Reading an antibody interface with a DUF6974 protein, edit by edit

The starting design is an antibody Fv, a pair of heavy-chain and light-chain variable domains, modelled against a mostly helical surface of a DUF6974 domain-containing protein from Alphaproteobacteria. Every structure and outcome here is a computed prediction, untested by experiment.

Target sequence: MKKSKLINYTTQDFVSEKELELKLFRWNNIKDKYIPKLKANGILRMVTTKVWNKEGVSRLGYLFEYEDDKAYQKCQPIFQEIERIEKEDQLIKNFGNRGVVLEEYDFRND

Starting design: VH: EVTLKESGPALVKPTQTLTLTCTFSGFSISTPVLVVGWIRQPPGKALEWLANIFSKDVKYYNPSLKNRLTISKDTSKNQVVLTMTNMDPVDTATYYCARQGTGSDLVWGQGTMVTVSS VL: DIQMTQSPSSLSASVGDRVTITCLASEDIYIVVAWYQQKPGKAPKLLIYAADLLKSGVPSRFSGSGSGTDYTLTISSLQPEDFATYYCQQLLNYPQTFGGGTKVEIK

Computed backbone of the complex, before any changes:
């Protein structure tokens, strides 16, 4: 079982709830084409969240786990294509972090 | 199995308001990232998209219908409701509801024929 | 609004023929397009999504292709049960417009 060595955790802020929902709708229409490509290039886990505890913002959160930094780099062109399709022509702010995993406990498989 | 069923009047007089209901079976309307829409098809003519409603009550309408449309959901009844004001004989069509999700999870109802005449 | 121009509006073909139906979008729709089959008196049935992905249970003689503004549905060997009207729909922007339809008649 491969463990992640690098985790990306990013938030995206949208102009309004309409743009947020349109982004999710566009992703839902194309994800079956792109998820296999990401998996083949070393992404291990993808989680998307609707951020609920920040009033006045429309925000998605992402947690992406990679085999290593090489897998992260291989996936970037794929994400760039997805971002082009999703038409980021609305004001969107990305706040991204990448961390090397120092310690991990998974109690769901204990 | 996931199904959708349209219900409403088969006959409407010109100028009246049409109310159509889409009832879901086999899944909860509280499903995250739920998109339900309405499409119509006049007899012998092409499909025309009318409206979508998202799980967070975000709504989109076909602008050609000049604010005649209202879409809403009733969580207690597991239903989505479309209202269309000022009906005209040109609005005679089969009306479909459809659940959108991934392309592979798209489900259409069987449709309901609505005739607009005196 | 994105217009979808579908051609031809109708065609007749023999069993076993290769049939090609096209949709031209008025602007780039980035593969966000679906193809439907509709038989008389029935709701449309999804065949292809994301331009070239075949829905589960759809026969392999159906295929989709295209990019940018130009998209194609192909039936590699037409069967009698393929008598239907076919529609494309762009799902990139609202309103989510349909093509005008292509009626396929079997000779």
């Amino acid at each position: 079982m491969k463990k992640s060595k690098l985790i990306n955790y990013t938030t995206q802020d949208f102009v309004s709830e309409k743009e947020l929902e349109l982004k999710l709708f566009r992703w839902n229409n194309i994800k079956d084409k792109y998820i296999p490509k990401l998996k083949a290039n070393g992404i291990l886990r993808m989680v998307t969240t609707k951020v609920w505890n920040k009033e006045g913002v429309s925000r998605l959160g992402y947690l992406f786990e990679y085999e290593d930094d090489k897998a992260y780099q291989k996936c970037q062109p794929i994400f760039q294509e997805i971002e082009r399709i999703e038409k980021e022509d609305q004001l969107i702010k990305n706040f991204g972090n990448r961390g090397v995993v120092l310690e991990e406990y998974d109690f769901r498989n204990d | 199995e996931v199904t959708l069923k349209e219900s409403g009047p088969a006959l409407v007089k010109p100028t009246q308001t049409l109310t159509l209901t889409c009832t879901f079976s086999g899944f909860s309307i509280s499903t995250p990232v739920l998109v339900v829409g309405w499409i119509r098809q006049p007899p012998g003519k092409a499909l025309e998209w009318l409206a979508n409603i998202f799980s967070k009550d975000v709504k989109y309408y076909n602008p050609s219908l000049k604010n005649r449309l209202t879409i809403s959901k009733d969580t207690s009844k597991n239903q989505v409701v479309l209202t269309m004001t000022n009906m005209d004989p040109v609005d005679t069509a089969t009306y479909y509801c459809a659940r959108q999700g991934t392309g592979s999870d798209l489900v259409w109802g069987q449709g309901t024929m609505v005739t607009v005449s005196s | 609004d994105i217009q979808m121009t579908q051609s031809p509006s109708s065609l007749s073909a023999s069993v076993g023929d290769r049939v090609t139906i096209t949709c031209l979008a008025s602007e780039d729709i980035y593969i966000v397009v679906a193809w439907y089959q509709q038989k008389p008196g029935k709701a449309p049935k999804l065949l292809i999504y994301a331009a070239d992905l075949l829905k589960s249970g759809v026969p392999s003689r159906f295929s989709g292709s295209g990019s940018g503004t130009d998209y194609t549905l192909t039936i590699s060997s037409l069967q009698p049960e393929d008598f239907a009207t076919y529609y494309c729909q762009q799902l990139l922007n609202y309103p989510q417009t349909f093509g005008g339809g292509t009626k396929v008649e079997i000779k």

Residues are numbered sequentially along each chain, not by an antibody scheme. The heavy chain covers target Glu17, Lys18 and Glu21, while the light chain reaches target Arg26, Asp32, Lys33 and the stretch around Ile85. Both chains meet at the ring of target Phe25. Each step edits the parent sequence, meaning the best design so far.

1. Q: Does the variant with proline in place of light-chain Tyr30 gain or lose affinity? A: Neither; predicted affinity is conserved, and the parent sequence stays. Tyrosine lies against target Arg84, Ile85 and Lys87, whereas the smaller proline keeps only Ile85. Neighbouring light-chain Ile31 picks up target Ile30 and Tyr34, which may compensate.

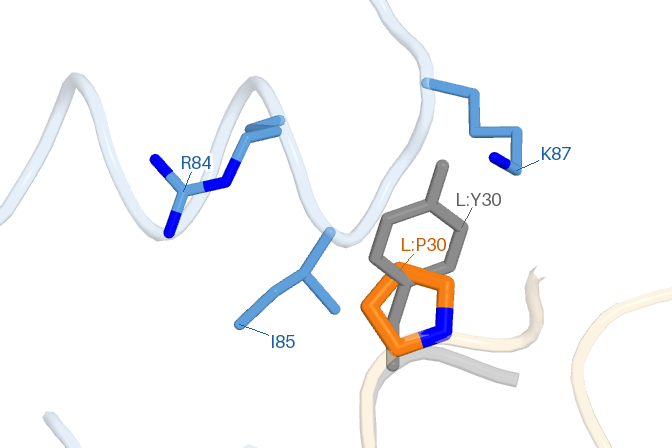
Proline (orange) in place of light-chain Tyr30 (gray), with target Arg84, Ile85 and Lys87 in blue. Dashes in these pictures mark polar contacts in a single prediction; only those that persist from model to model count as bonds in the text.

2. Q: What happens to binding with serine in place of heavy-chain Thr102? A: Predicted binding increases, and the edit is carried forward. Threonine only grazes target Asn28, Lys31 and Asp32, but serine makes a hydrogen bond to Lys31. Heavy-chain Gln100 also gains a hydrogen bond to target Asn29, as does the heavy-chain Gly101 backbone to target Asn28. Keeping the hydroxyl while shedding a methyl group may let this loop, CDR-H3, settle against the helix.

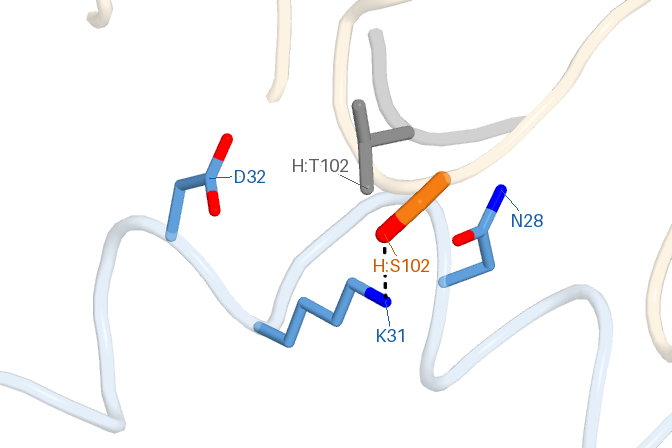
Serine in place of heavy-chain Thr102, with target Asn28, Lys31 and Asp32.

3. Q: How should a variant with lysine in place of heavy-chain Phe54 and aspartate in place of light-chain Tyr49 be ranked? A: Level with the parent sequence in predicted binding, so neither edit is kept. Lysine trades packing against target Glu21 and Phe25 for a salt bridge to Glu21. Aspartate replaces a hydrogen bond to target Asp32 with a nearby like charge. Elsewhere, heavy-chain Val35 and Val58 lose packing while CDR-H3 gains backbone hydrogen bonds, so gains and losses may cancel.

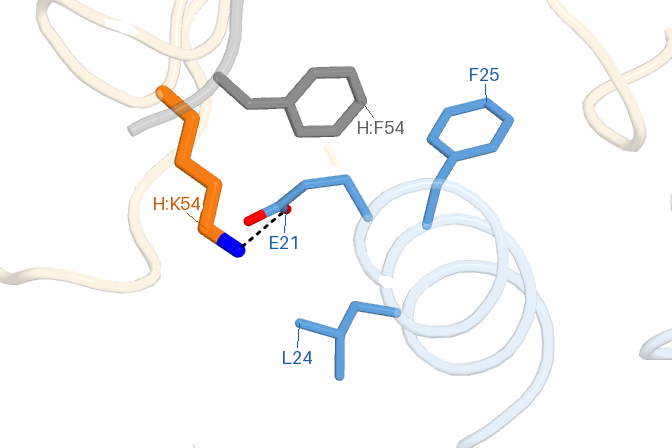
Lysine in place of heavy-chain Phe54, with target Glu21, Leu24 and Phe25.

4. Q: Is binding diminished with isoleucine in place of heavy-chain Phe54 and leucine in place of light-chain Asp52? A: Yes, it is predicted to be diminished, and the parent sequence stands. Isoleucine still meets target Glu21 but misses Phe25. Uncharged leucine cannot keep the aspartate's salt bridge to target Lys33, and the light-chain Ala50 backbone also releases that lysine. The hydrogen bonds from heavy-chain Gln100 and Gly101 disappear too. Either edit could be responsible.

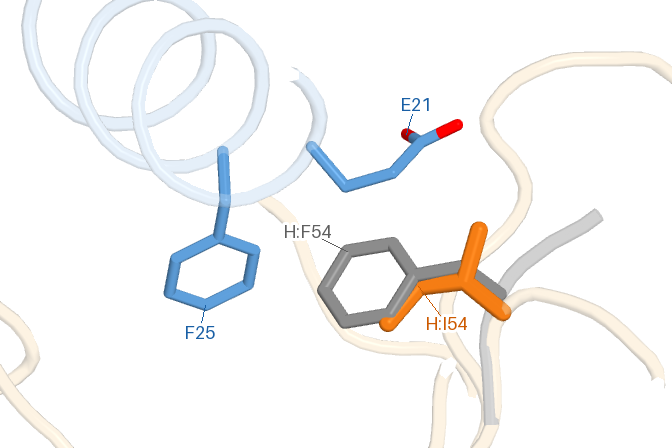
Isoleucine in place of heavy-chain Phe54, with target Glu21 and Phe25.

5. Q: What is the expected outcome of tyrosine in place of light-chain Leu53 and aspartate in place of light-chain Leu92? A: Binding is likely comparable to the parent sequence, which is retained. Tyrosine keeps the packing against target Asp32 and Lys33 and adds a hydrogen bond to the Asp32 backbone. Aspartate turns packing against target Arg26 and Lys87 into salt bridges. The cost of stripping water from these polar groups, along with lost hydrogen bonds from heavy-chain Gln100 and Gly101, may offset the additions.

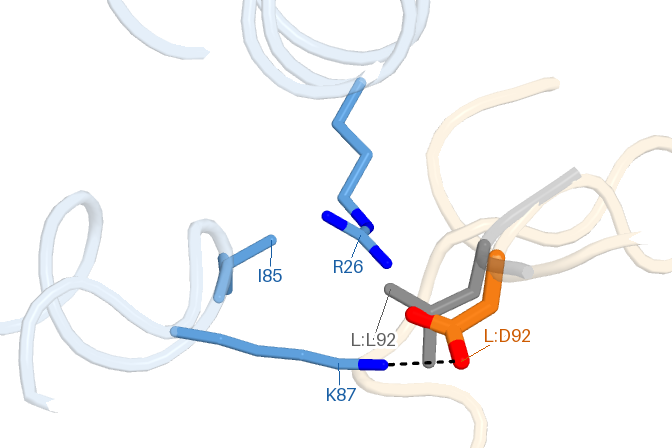
Aspartate in place of light-chain Leu92, with target Arg26, Ile85 and Lys87.

6. Q: Is affinity gained or lost with serine in place of heavy-chain Lys56 and leucine in place of light-chain Gln96? A: The variant gains predicted affinity and becomes the parent sequence. The lysine has no lasting contact with the target, while serine hydrogen-bonds to target Glu21. Leucine meets target Phe25 as glutamine does, but offers the ring a nonpolar surface, and light-chain Tyr94 now joins it there. Hydrogen bonds around target Asn28, Asn29 and Asp32 also rearrange. Both edits make chemical sense, and their shares cannot be separated.

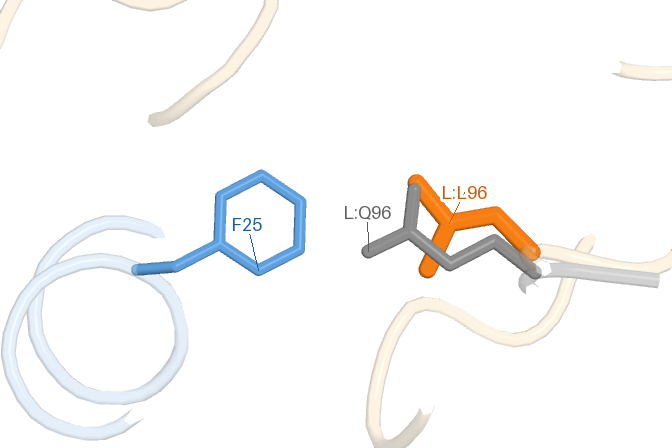
Leucine in place of light-chain Gln96, with target Phe25.

7. Q: What happens to binding with aspartate in place of light-chain Tyr30 and tyrosine in place of light-chain Asn93? A: Modelled binding stays put, and so does the parent sequence. Aspartate forms salt bridges with target Arg84 and Lys87 while still touching Ile85. The new tyrosine gives up the asparagine's hydrogen bond to target Arg26, and light-chain Leu91 slips off target Phe25. Once again, added charge pairs bring no net benefit.

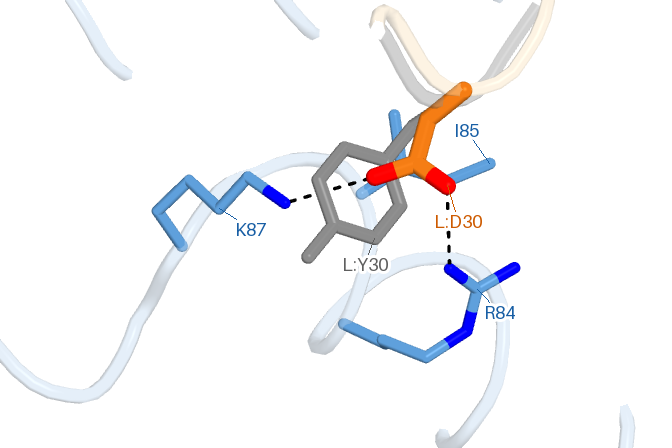
Aspartate in place of light-chain Tyr30, with target Arg84, Ile85 and Lys87.

8. Q: Where does a variant with isoleucine in place of heavy-chain Phe54 and asparagine in place of heavy-chain Ser56 rank? A: Its computed binding is level with the parent sequence, so it is set aside. Isoleucine again loses target Phe25, though heavy-chain Gln100 now touches that ring, and asparagine preserves the hydrogen bond to target Glu21. Tolerance of isoleucine here points to the loss of light-chain Asp52 as the likelier problem in step 4, although the backgrounds differ.

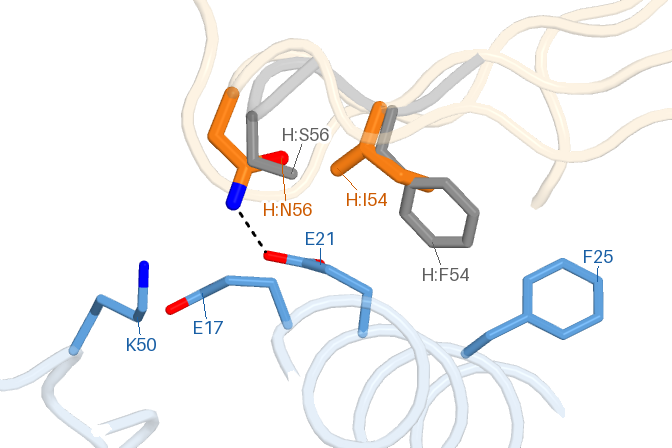
Asparagine in place of heavy-chain Ser56 and isoleucine in place of heavy-chain Phe54, with target Glu17, Glu21, Phe25 and Lys50.

9. Q: Is binding diminished by tyrosine in place of light-chain Asn93 on its own? A: No, it is predicted to be about the same, and the parent sequence is unchanged. The hydrogen bond to target Arg26 gives way to a hydrogen bond and packing with target Lys87, apparently an even exchange. This suggests that the aspartate in step 7 is also roughly neutral.

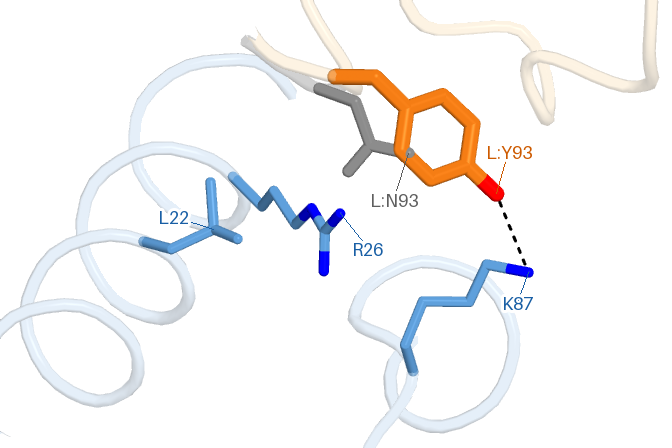
Tyrosine in place of light-chain Asn93, with target Leu22, Arg26 and Lys87.

10. Q: What is the expected outcome of lysine in place of heavy-chain Gly101 and methionine in place of light-chain Tyr30? A: Binding is likely improved, and both edits enter the parent sequence. Flexible methionine keeps target Ile85 and exchanges Arg84 for Glu88. Lysine, like glycine, only brushes target Asn28, but its loop changes contacts: heavy-chain Gln100 regains its hydrogen bond to target Asn29, and heavy-chain Gly103 bonds backbone to backbone with target Asn28. Hydrogen bonds from heavy-chain Ser102 and light-chain Leu91 are lost. A better-seated loop is plausible, but neither edit can be credited alone.

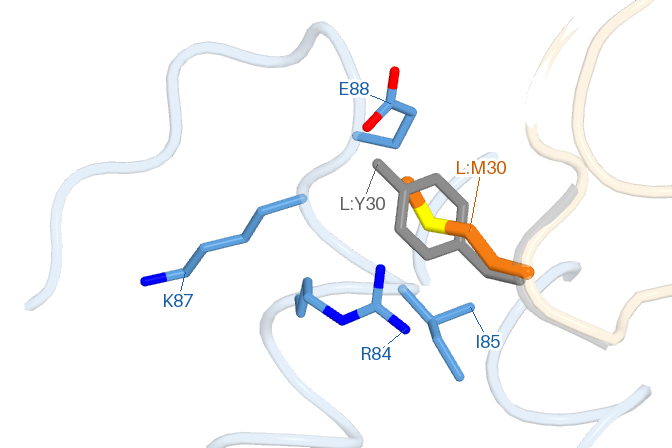
Methionine in place of light-chain Tyr30, with target Arg84, Ile85, Lys87 and Glu88.

11. Q: Does glutamate in place of heavy-chain Tyr60 bring a gain or a loss of affinity? A: Neither; computed affinity is conserved, and the edit is not kept. Glutamate still lies against target Lys18, but loses the tyrosine's hydrogen bond to its backbone and forms no salt bridge. That hydrogen bond appears dispensable.

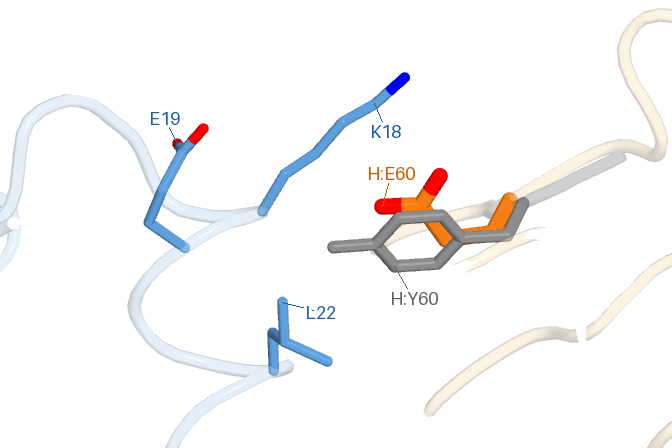
Glutamate in place of heavy-chain Tyr60, with target Lys18, Glu19 and Leu22.

12. Q: What happens to binding with leucine in place of heavy-chain Val33 and tryptophan in place of light-chain Leu92? A: Predicted binding holds steady, and the parent sequence remains. Valine merely skims target Asn28, while the longer leucine reaches target Leu24. Tryptophan keeps the contacts with target Arg26, leans on Lys87 and hydrogen-bonds to the Ile85 backbone. Light-chain Asn93 loses its bond to target Arg26, but the contacts do not clearly explain why the extra bulk earns nothing.

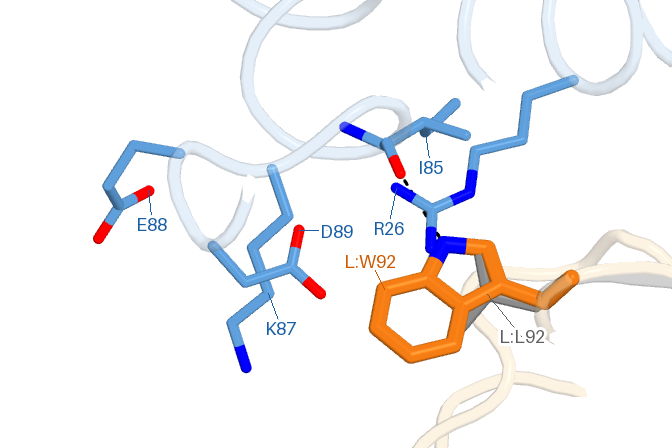
Tryptophan in place of light-chain Leu92, with target Arg26, Ile85, Lys87, Glu88 and Asp89.

13. Q: How should the variant with arginine in place of light-chain Tyr94 be ranked? A: Below the parent sequence in predicted binding, so tyrosine stays. Its ring covers target Leu22 and Phe25, whereas arginine finds no stable partner, and light-chain Asn93 loses its hydrogen bond to target Arg26. A positive charge probably suits this hydrophobic patch poorly, especially with target Arg26 nearby.

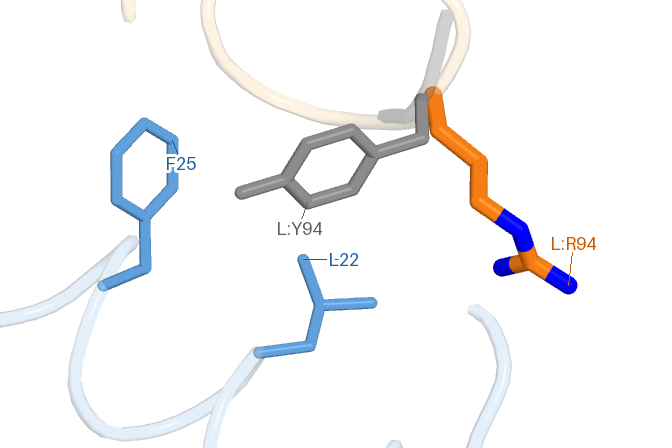
Arginine in place of light-chain Tyr94, with target Leu22 and Phe25.

14. Q: Is binding diminished with glycine in place of both heavy-chain Ser102 and light-chain Leu91? A: Yes, modelled binding is diminished, and both edits are dropped. Heavy-chain position 102 now only grazes target Asn28 and Lys31, whether serine or glycine. Removing the leucine side chain ends its packing against target Phe25 and Asn29, with a backbone hydrogen bond to Asn29 appearing instead. A gap in the interface is a plausible cause, though glycine could also loosen either loop.

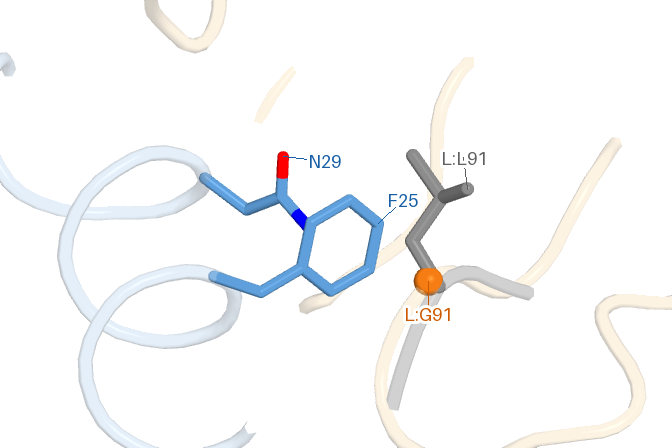
Glycine in place of light-chain Leu91, with target Phe25 and Asn29.

15. Q: What is the expected outcome of alanine in place of heavy-chain Val58 and phenylalanine in place of light-chain Leu53? A: Binding is likely impaired, so the parent sequence is kept. Alanine still touches target Glu17, Lys18 and Glu21, and phenylalanine still touches target Asp32 and Lys33. Light-chain Tyr94 loses target Phe25, but that also happens without penalty in steps 8 and 11. The contacts leave this result unexplained.

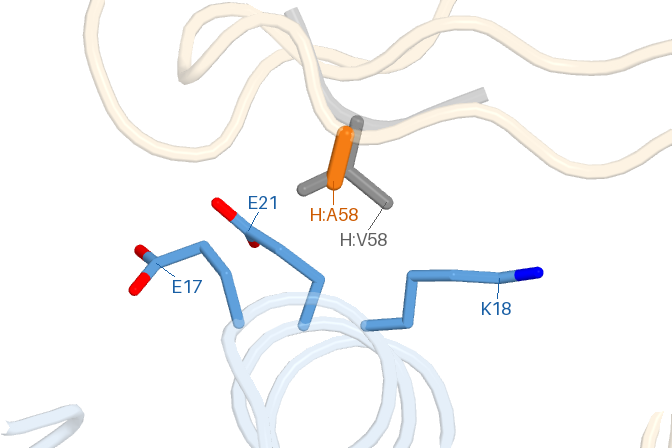
Alanine in place of heavy-chain Val58, with target Glu17, Lys18 and Glu21.

The best design overall is the one from step 10. It carries heavy-chain Ser56, Lys101 and Ser102 with light-chain Met30 and Leu96. Its predicted binding ranks far above that of the starting design, and its interface is modelled with confidence.

Final design: VH: EVTLKESGPALVKPTQTLTLTCTFSGFSISTPVLVVGWIRQPPGKALEWLANIFSSDVKYYNPSLKNRLTISKDTSKNQVVLTMTNMDPVDTATYYCARQKSGSDLVWGQGTMVTVSS VL: DIQMTQSPSSLSASVGDRVTITCLASEDIMIVVAWYQQKPGKAPKLLIYAADLLKSGVPSRFSGSGSGTDYTLTISSLQPEDFATYYCQQLLNYPLTFGGGTKVEIK

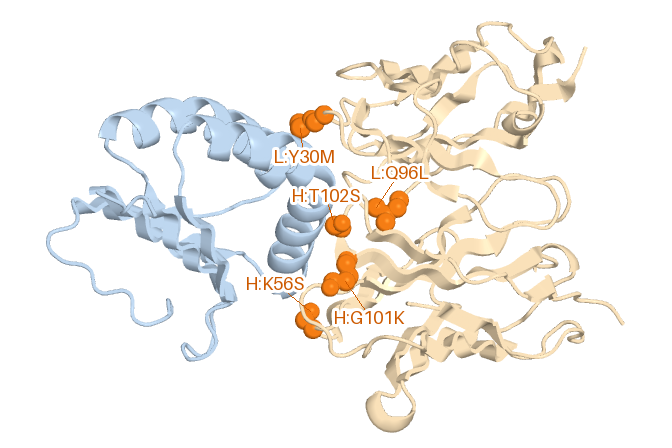
The whole final complex, with the target in pale blue, the binder in pale orange and the side chains that differ from the start as orange spheres.

What does this target want from a binder? The predictions favor a hydrophobic cover over target Leu22 and Phe25, supplied by aromatic light-chain Tyr94, aliphatic light-chain Leu91 and Leu96, and heavy-chain Val35 and Phe54, the last of which appears replaceable. Beside that patch they favor small polar side chains: serine over threonine at heavy-chain 102, and serine or asparagine at heavy-chain 56 to meet target Glu21. Heavy-chain Gln100, Gly103 and Ser104 supply hydrogen bonds to target Asn28, Asn29 and Asp32, while acidic light-chain Asp52 pairs with target Lys33.

The edge near target Ile85 is more permissive. Methionine at light-chain 30 belongs to a favored pair of edits, but light-chain positions 30, 92 and 93 accept quite different side chains, and variants with extra salt bridges there rank no higher. The clearest thing to avoid is arginine at light-chain 94. On the less certain evidence of paired edits, the predictions also disfavor removing the charge of light-chain Asp52, cutting light-chain Leu91 and heavy-chain Ser102 down to glycine, and combining alanine at heavy-chain 58 with phenylalanine at light-chain 53.